# Mutating an antibody Fv against an AsnC/Lrp family regulator

The target is an AsnC/Lrp family transcriptional regulator from Paracoccaceae: MRCVFVQFRCQPGKTYEVADAIYAREVVSELYSTSGDYDLIAKVYIPEEADVGHWLTGALFDIPGISRTLTTMTFKAF

The starting Fv, numbered sequentially along each chain, is our first baseline: VH: QVQLVQSGAEVKKPGASVKVSCKAFGYIYPFQGIHWVRQAPGQGLEWVGWIRPDIGKTNYAQKFQGRVTMTRDTSISTAYMELSRLRSDDTAVYYCARPDGGTPYLAIWGQGTMVTVSS VL: DIQMTQSPSSVSASVGDRVTIACRASESISKGLNWYQQRPGKAPQLLIYAASNLQSGVPSRFSGSGSGTDFTLTINSLQPEDFATYYCQQALYRSRTFGGGTKLEIK

This is the structural model for those sequences.
Amino acid sequence: MRCVFVQFRCQPGKTYEVADAIYAREVVSELYSTSGDYDLIAKVYIPEEADVGHWLTGALFDIPGISRTLTTMTFKAF
Amino acid sequence: QVQLVQSGAEVKKPGASVKVSCKAFGYIYPFQGIHWVRQAPGQGLEWVGWIRPDIGKTNYAQKFQGRVTMTRDTSISTAYMELSRLRSDDTAVYYCARPDGGTPYLAIWGQGTMVTVSS
Amino acid sequence: DIQMTQSPSSVSASVGDRVTIACRASESISKGLNWYQQRPGKAPQLLIYAASNLQSGVPSRFSGSGSGTDFTLTINSLQPEDFATYYCQQALYRSRTFGGGTKLEIK
């Protein structure tokens, strides 16, 4: 499995609802609320052979209440 | 080849507790949960709750809040569901279920454990 | 918890028929809906996940559609082995509630 980080900006008042939906997808090892331009950050596990953009869209980005996302690709763990 | 094997049938009196085990064989993703689903005789499926085995976090259906406790022992790849203050309408087959590899949905089901509550 | 309502509660049909089963959620669940088949005396089996995706090994005569609150399971060209009870389940939120089930009887 490959690991990527996804930040979510939620519609006003929707952060807990969105977090609950993200968690329920069972593809996220860690999920935190954050300050700044985004409301949530998730550590997401993706199948090694999957197209990251297509997979994330189907697994997470159709959740109602998300207004913006930022995906950070990873290459090497230290 | 993920397989879930549950403990055997239980007969209990009203007011007692029951603890059902679910042992996983094969590899698992640690962030994917073990779910518990019950089915009373001749009735539909009812979701009881789930536990995430890597961190022990639980979520219970509202109906069972305060009566159910889900735990795990990661050293033996086993999850547990304990239901307390049993009553006759808790008589059901109790299933454990989990996602299968890259599928985040309940694709793997245990064989079920019959729990009978009678006076 | 989100309420899931299935209709009809039972249906009787012949081999070769097209059967449609409905599921309604009490609030929007986007495409977070699964369908399960349960044959008598057996554990349920996943048919369809995320409203419309067939699980590996499921025959193509099964299809799912819908989004939001209204969903359907369709069986094109019903086979004798399709005699079973079918359940929808919401999987968008942590409370993974099931519908009441639809029993499919083969004439």

All structures and effects on binding here are computed rather than measured.

## Step 1: proline in place of light Leu92

What does a proline do at this position in CDR-L3?

Prediction: It is predicted to weaken binding. Leucine rests against target Ala21 and Pro64, whereas proline only grazes target Ala24. We keep leucine.

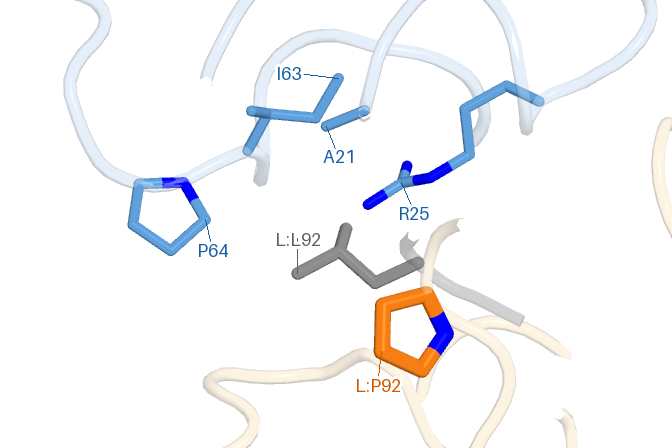
Proline (orange) in place of light Leu92 (gray), with target Ala21, Arg25, Ile63 and Pro64 in blue. Each close-up shows one of several predicted models, with close polar atoms joined by dashes; the text counts only contacts that most of the models share.

## Step 2: asparagine in place of light Leu92

And if the same position takes a polar side chain?

Prediction: Binding is expected to stay about the same. Asparagine also gives up leucine's packing, but it hydrogen-bonds to target Arg25, which may compensate as proline cannot. Leucine stays.

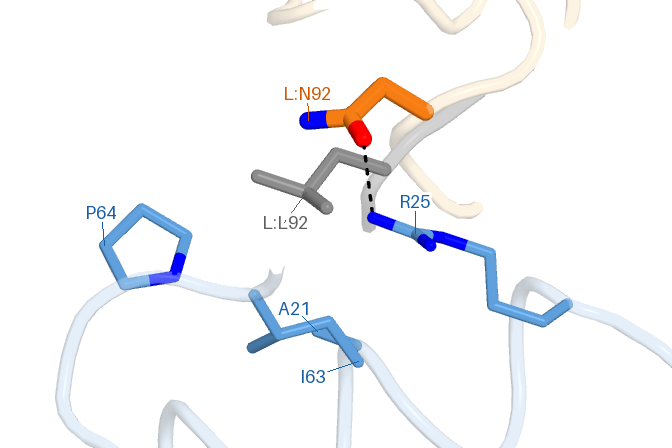
Asparagine in place of light Leu92, with target Ala21, Arg25, Ile63 and Pro64.

## Step 3: tyrosine in place of heavy Gln32

How does an aromatic ring fare here in CDR-H1?

Prediction: Weaker binding is expected. Glutamine lies against target Glu26, while tyrosine, for all its size, only brushes target Met1 and Glu26. The baseline stands.

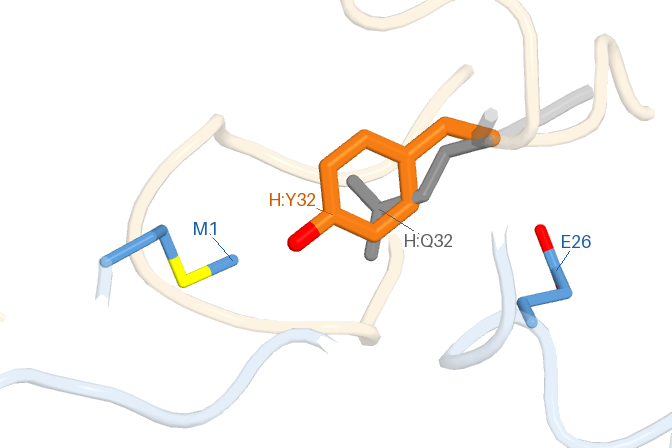
Tyrosine in place of heavy Gln32, with target Met1 and Glu26.

## Step 4: lysine in place of light Arg94

Does it matter which positive residue sits here in CDR-L3?

Prediction: Modelled binding hardly changes. Lysine loses arginine's packing against target Asp20 and Tyr23 but retains the salt bridge to Asp20, so charge may be what counts. We keep arginine.

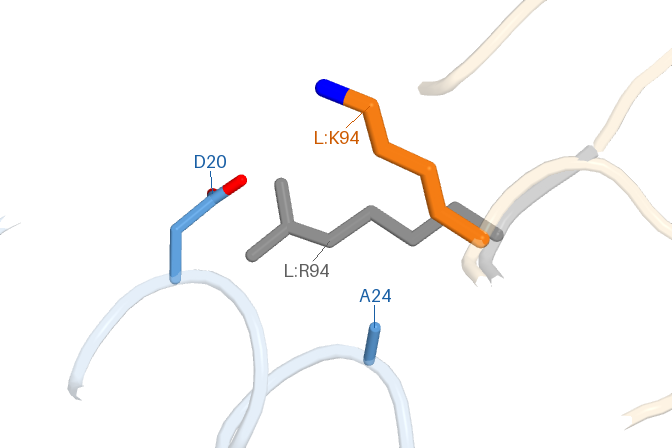
Lysine in place of light Arg94, the old binder overlaid on the new pose, with target Asp20 and Ala24.

## Step 5: methionine in place of heavy Trp50

What if CDR-H2 trades a broad ring for a flexible chain?

Prediction: Little effect on binding is expected. Tryptophan leans on target Tyr23 and Glu26, and methionine scarcely reaches the latter, so the ring seems dispensable. The mutation is not carried forward.

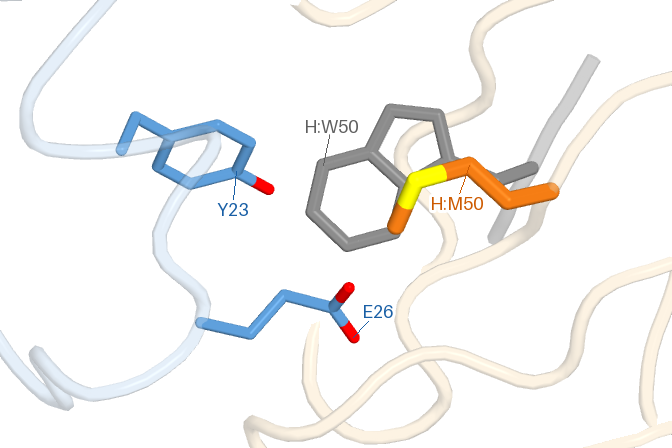
Methionine in place of heavy Trp50, with target Tyr23 and Glu26.

## Step 6: tryptophan in place of light Tyr93

What comes of enlarging this CDR-L3 aromatic?

Prediction: Computed binding stays level. Both rings contact target Glu17 and Ala21. Tryptophan drops the hydrogen bond to Glu17 and reaches target Pro64, apparently an even trade. Tyrosine remains.

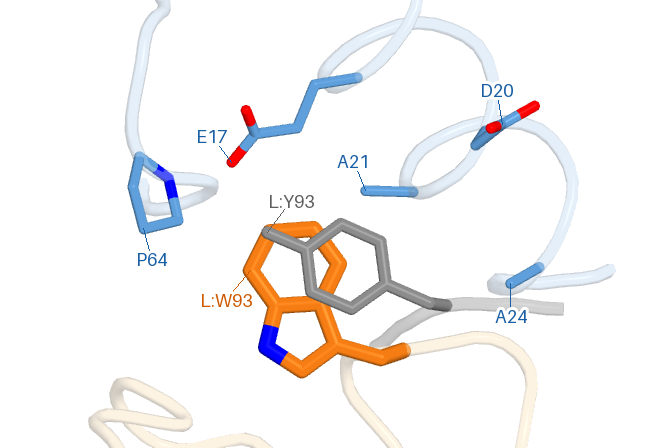
Tryptophan in place of light Tyr93, with target Glu17, Ala21 and Pro64.

## Step 7: leucine in place of heavy Arg52

Suppose this charged CDR-H2 residue turns hydrophobic. What follows?

Prediction: The mutation is predicted to weaken binding. Leucine still meets target Tyr23, but its side chain cannot make arginine's hydrogen bonds to the backbone of target Val28 and Ser29. That loss probably outweighs a new salt bridge between heavy Lys57 and target Asp20. Arginine stays.

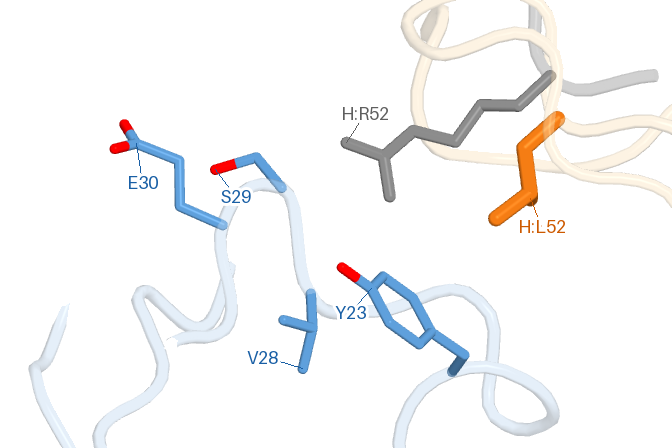
Leucine in place of heavy Arg52, with target Tyr23, Val28 and Ser29.

## Step 8: phenylalanine in place of light Gly32

What happens when a CDR-L1 glycine acquires a bulky ring?

Prediction: This is predicted to strengthen binding greatly. Glycine has no lasting contact with the target, whereas phenylalanine settles against target Arg25, Asp62 and Ile63. The backbones of light Ala91 and Leu92 also gain hydrogen bonds to that arginine. The ring plausibly fills a gap and steadies the arginine beside CDR-L3. This becomes the baseline.

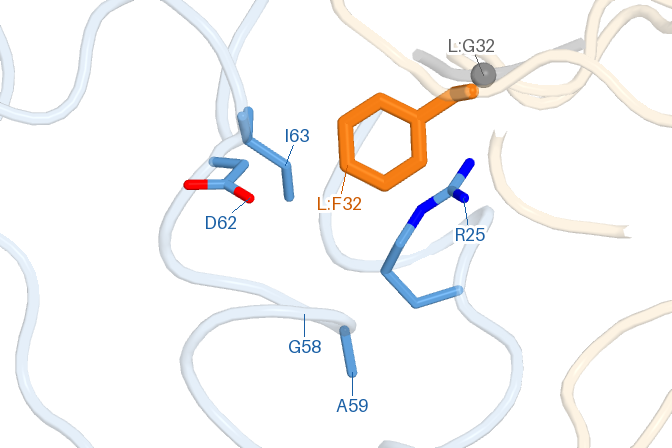
Phenylalanine in place of light Gly32, with target Arg25, Asp62 and Ile63.

## Step 9: aspartate in place of light Ala91

How does a negative charge fare in CDR-L3?

Prediction: Stronger binding is expected. Aspartate keeps the backbone hydrogen bond to target Arg25 and adds a salt bridge to it. Pairing those charges seems worth more than the hydrogen bond lost between light Tyr93 and target Glu17. Aspartate joins the baseline.

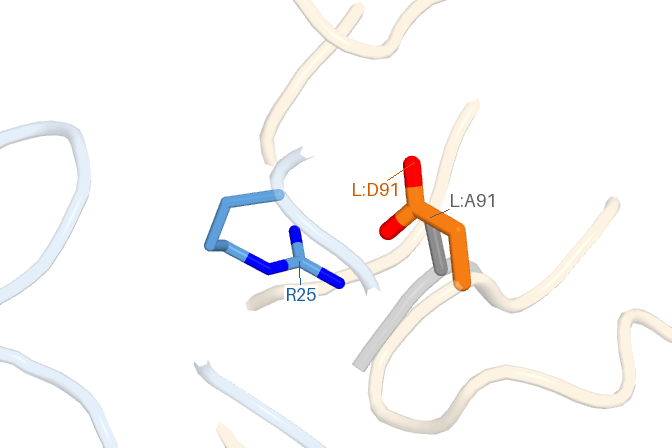
Aspartate in place of light Ala91, with target Arg25.

## Step 10: glutamine in place of heavy Pro99

What if this rigid CDR-H3 residue becomes flexible and polar?

Prediction: Binding is predicted to hold steady. Proline's packing against target Glu26 gives way to a hydrogen bond with that residue's backbone, while heavy Gln32 loses its own contacts there. The changes may cancel, and we keep proline.

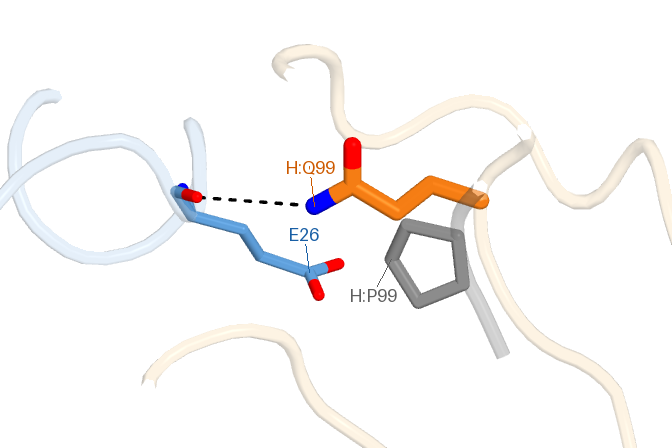
Glutamine in place of heavy Pro99, with target Glu26.

## Step 11: lysine in place of heavy Gly33

What does a long, positive side chain do here in CDR-H1?

Prediction: Modelled binding weakens. Lysine preserves glycine's backbone hydrogen bond to target Glu26, adds a salt bridge to it and contacts target Tyr23. However, heavy Trp50 loses touch with target Glu26, and heavy Arg52 loses its hydrogen bond to target Val28. Crowding of these neighbours may be the cost. Glycine stays.

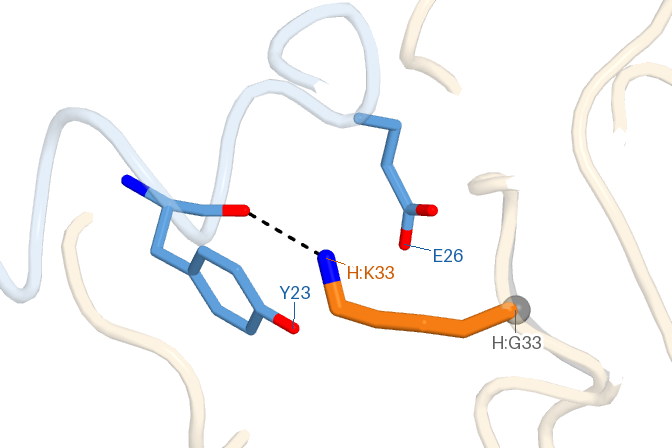
Lysine in place of heavy Gly33, with target Tyr23 and Glu26.

## Step 12: serine in place of light Phe32

How does a small polar residue compare with the CDR-L1 ring?

Prediction: Serine is predicted to weaken binding. Of the ring's contacts with target Arg25, Asp62 and Ile63, only a faint touch on Arg25 survives. Light Asp91 and Leu92 also lose their bonds to that arginine, supporting the idea that the ring positions it. We keep phenylalanine.

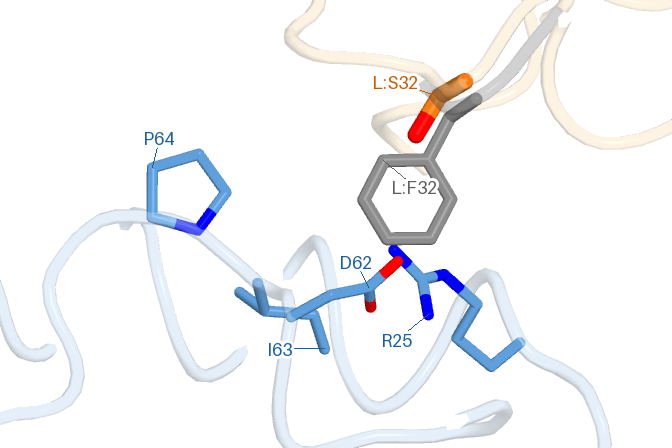
Serine in place of light Phe32, with target Arg25, Asp62 and Ile63.

## Step 13: leucine in place of heavy Gly102

What follows from adding a branched hydrocarbon to CDR-H3?

Prediction: The mutation is predicted to strengthen binding. Glycine only skims target Met1, Val27 and Trp55. Leucine nestles against target Met1, Val27, Tyr45, Ile46 and Pro47, likely shielding this largely nonpolar patch from water. It enters the baseline.

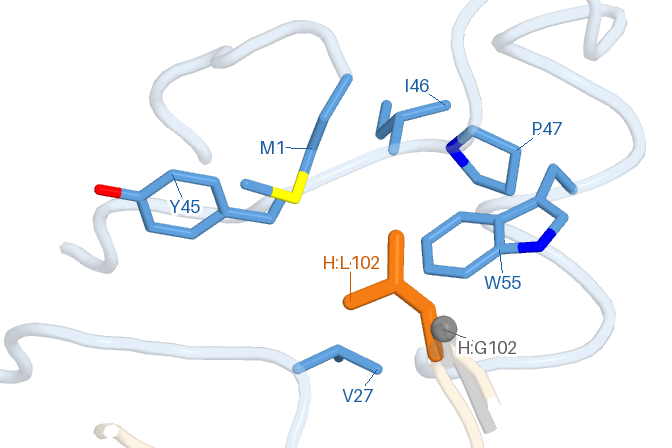
Leucine in place of heavy Gly102, with target Met1, Val27, Tyr45, Ile46 and Pro47.

## Step 14: arginine in place of heavy Gly33

What does arginine do where we tried lysine?

Prediction: Expected binding is about unchanged. Arginine keeps the backbone hydrogen bond to target Glu26 and lies against both it and target Tyr23, while heavy Trp50, Arg52 and Pro99 lose packing. Again a long side chain seems to gain contacts at its neighbours' expense, though the contacts do not clearly explain why lysine fares worse. Glycine remains.

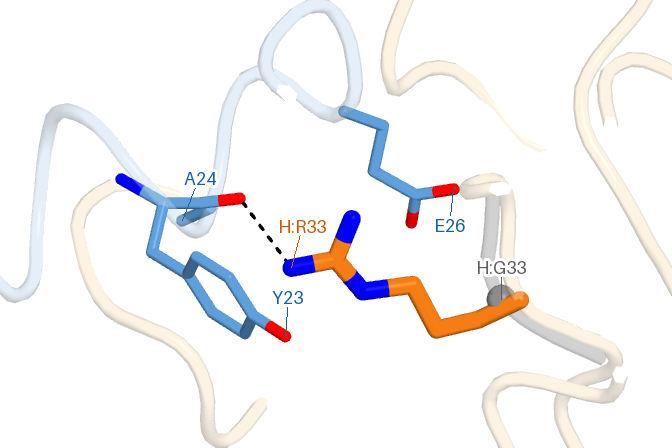
Arginine in place of heavy Gly33, with target Tyr23, Ala24 and Glu26.

## Step 15: arginine in place of heavy Pro99

And a positive charge at this CDR-H3 position?

Prediction: Binding is predicted to weaken. Like proline, arginine rests on target Glu26, and it adds a salt bridge there and a hydrogen bond to the backbone of target Arg25. Yet heavy Pro104 loses contact with target Arg25, and light Lys31 loses a hydrogen bond to target Gly58. Since glutamine is tolerated, arginine's size or charge may be responsible. The baseline stands.

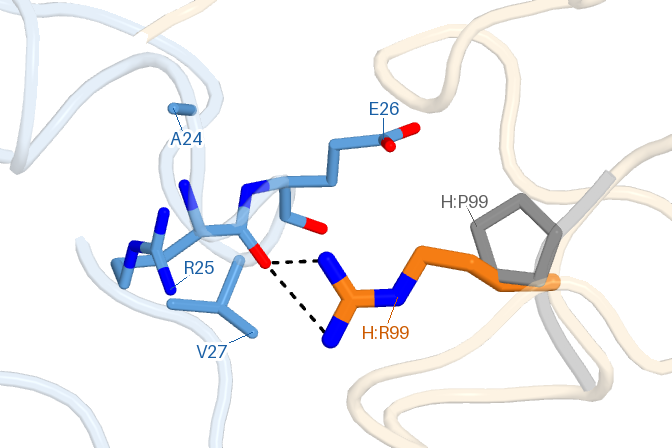
Arginine in place of heavy Pro99, with target Arg25 and Glu26.

## Step 16: serine in place of heavy Pro104

How does serine compare with this other CDR-H3 proline?

Prediction: The two are expected to bind similarly. Proline touches target Arg25 and Glu26, and serine keeps only the first contact, apparently at little cost. Proline stays.

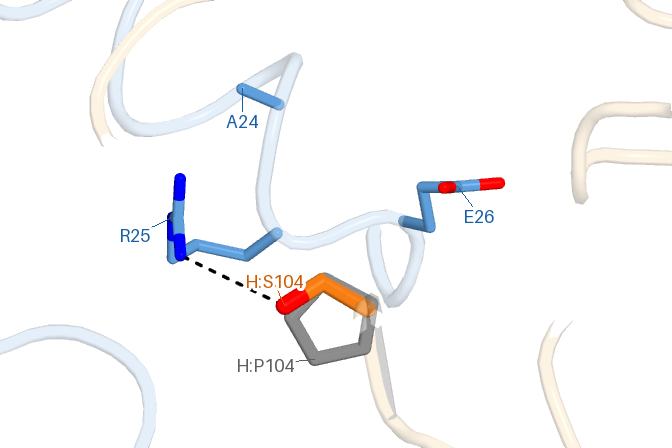
Serine in place of heavy Pro104, with target Ala24, Arg25 and Glu26.

## Step 17: glycine in place of heavy Lys57

What if this CDR-H2 side chain is removed altogether?

Prediction: Computed binding barely moves. Lysine only grazes target Tyr23 and glycine makes no persistent contact, so there is probably little to lose. The baseline is unchanged.

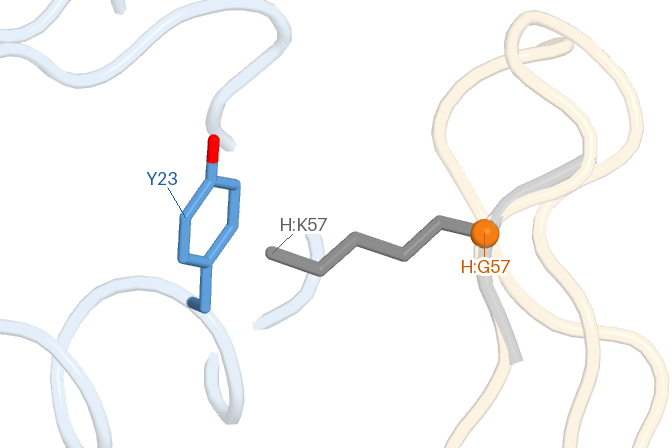
Glycine in place of heavy Lys57, with target Tyr23.

## What does this target want from a binder?

The best design carries light Phe32, light Asp91 and heavy Leu102, and is predicted to bind far more strongly than the start: VH: QVQLVQSGAEVKKPGASVKVSCKAFGYIYPFQGIHWVRQAPGQGLEWVGWIRPDIGKTNYAQKFQGRVTMTRDTSISTAYMELSRLRSDDTAVYYCARPDGLTPYLAIWGQGTMVTVSS VL: DIQMTQSPSSVSASVGDRVTIACRASESISKFLNWYQQRPGKAPQLLIYAASNLQSGVPSRFSGSGSGTDFTLTINSLQPEDFATYYCQQDLYRSRTFGGGTKLEIK

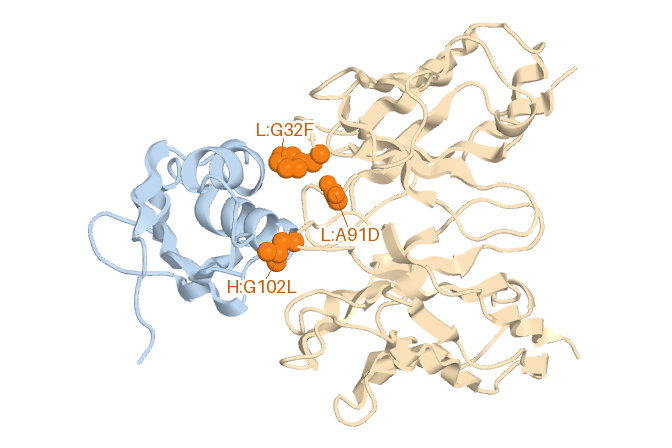
The final complex, with the target pale blue, the binder pale orange and side chains that differ from the start as orange spheres.

The predictions favor an aromatic ring at light 32 against target Arg25, Asp62 and Ile63, with an acidic residue at light 91 to pair with that arginine. At heavy 102 they favor a hydrophobic side chain for the patch around target Val27 and Tyr45.

They also favor keeping heavy Arg52 to hydrogen-bond the target backbone at Ser29, while either arginine or lysine serves at light 94 opposite target Asp20. Target Glu26 is already held by heavy Gln32, Gly33 and His35 and light Arg96, and adding positive residues around it brings no predicted gain. Heavy 50, 57 and 104 and light 93 tolerate the mutations tried.

The predictions argue against proline at light 92, a small residue at light 32, tyrosine at heavy 32, lysine at heavy 33, leucine at heavy 52 and arginine at heavy 99. Overall, they favor covering underused target surface and pairing the charge of target Arg25 over crowding target Glu26.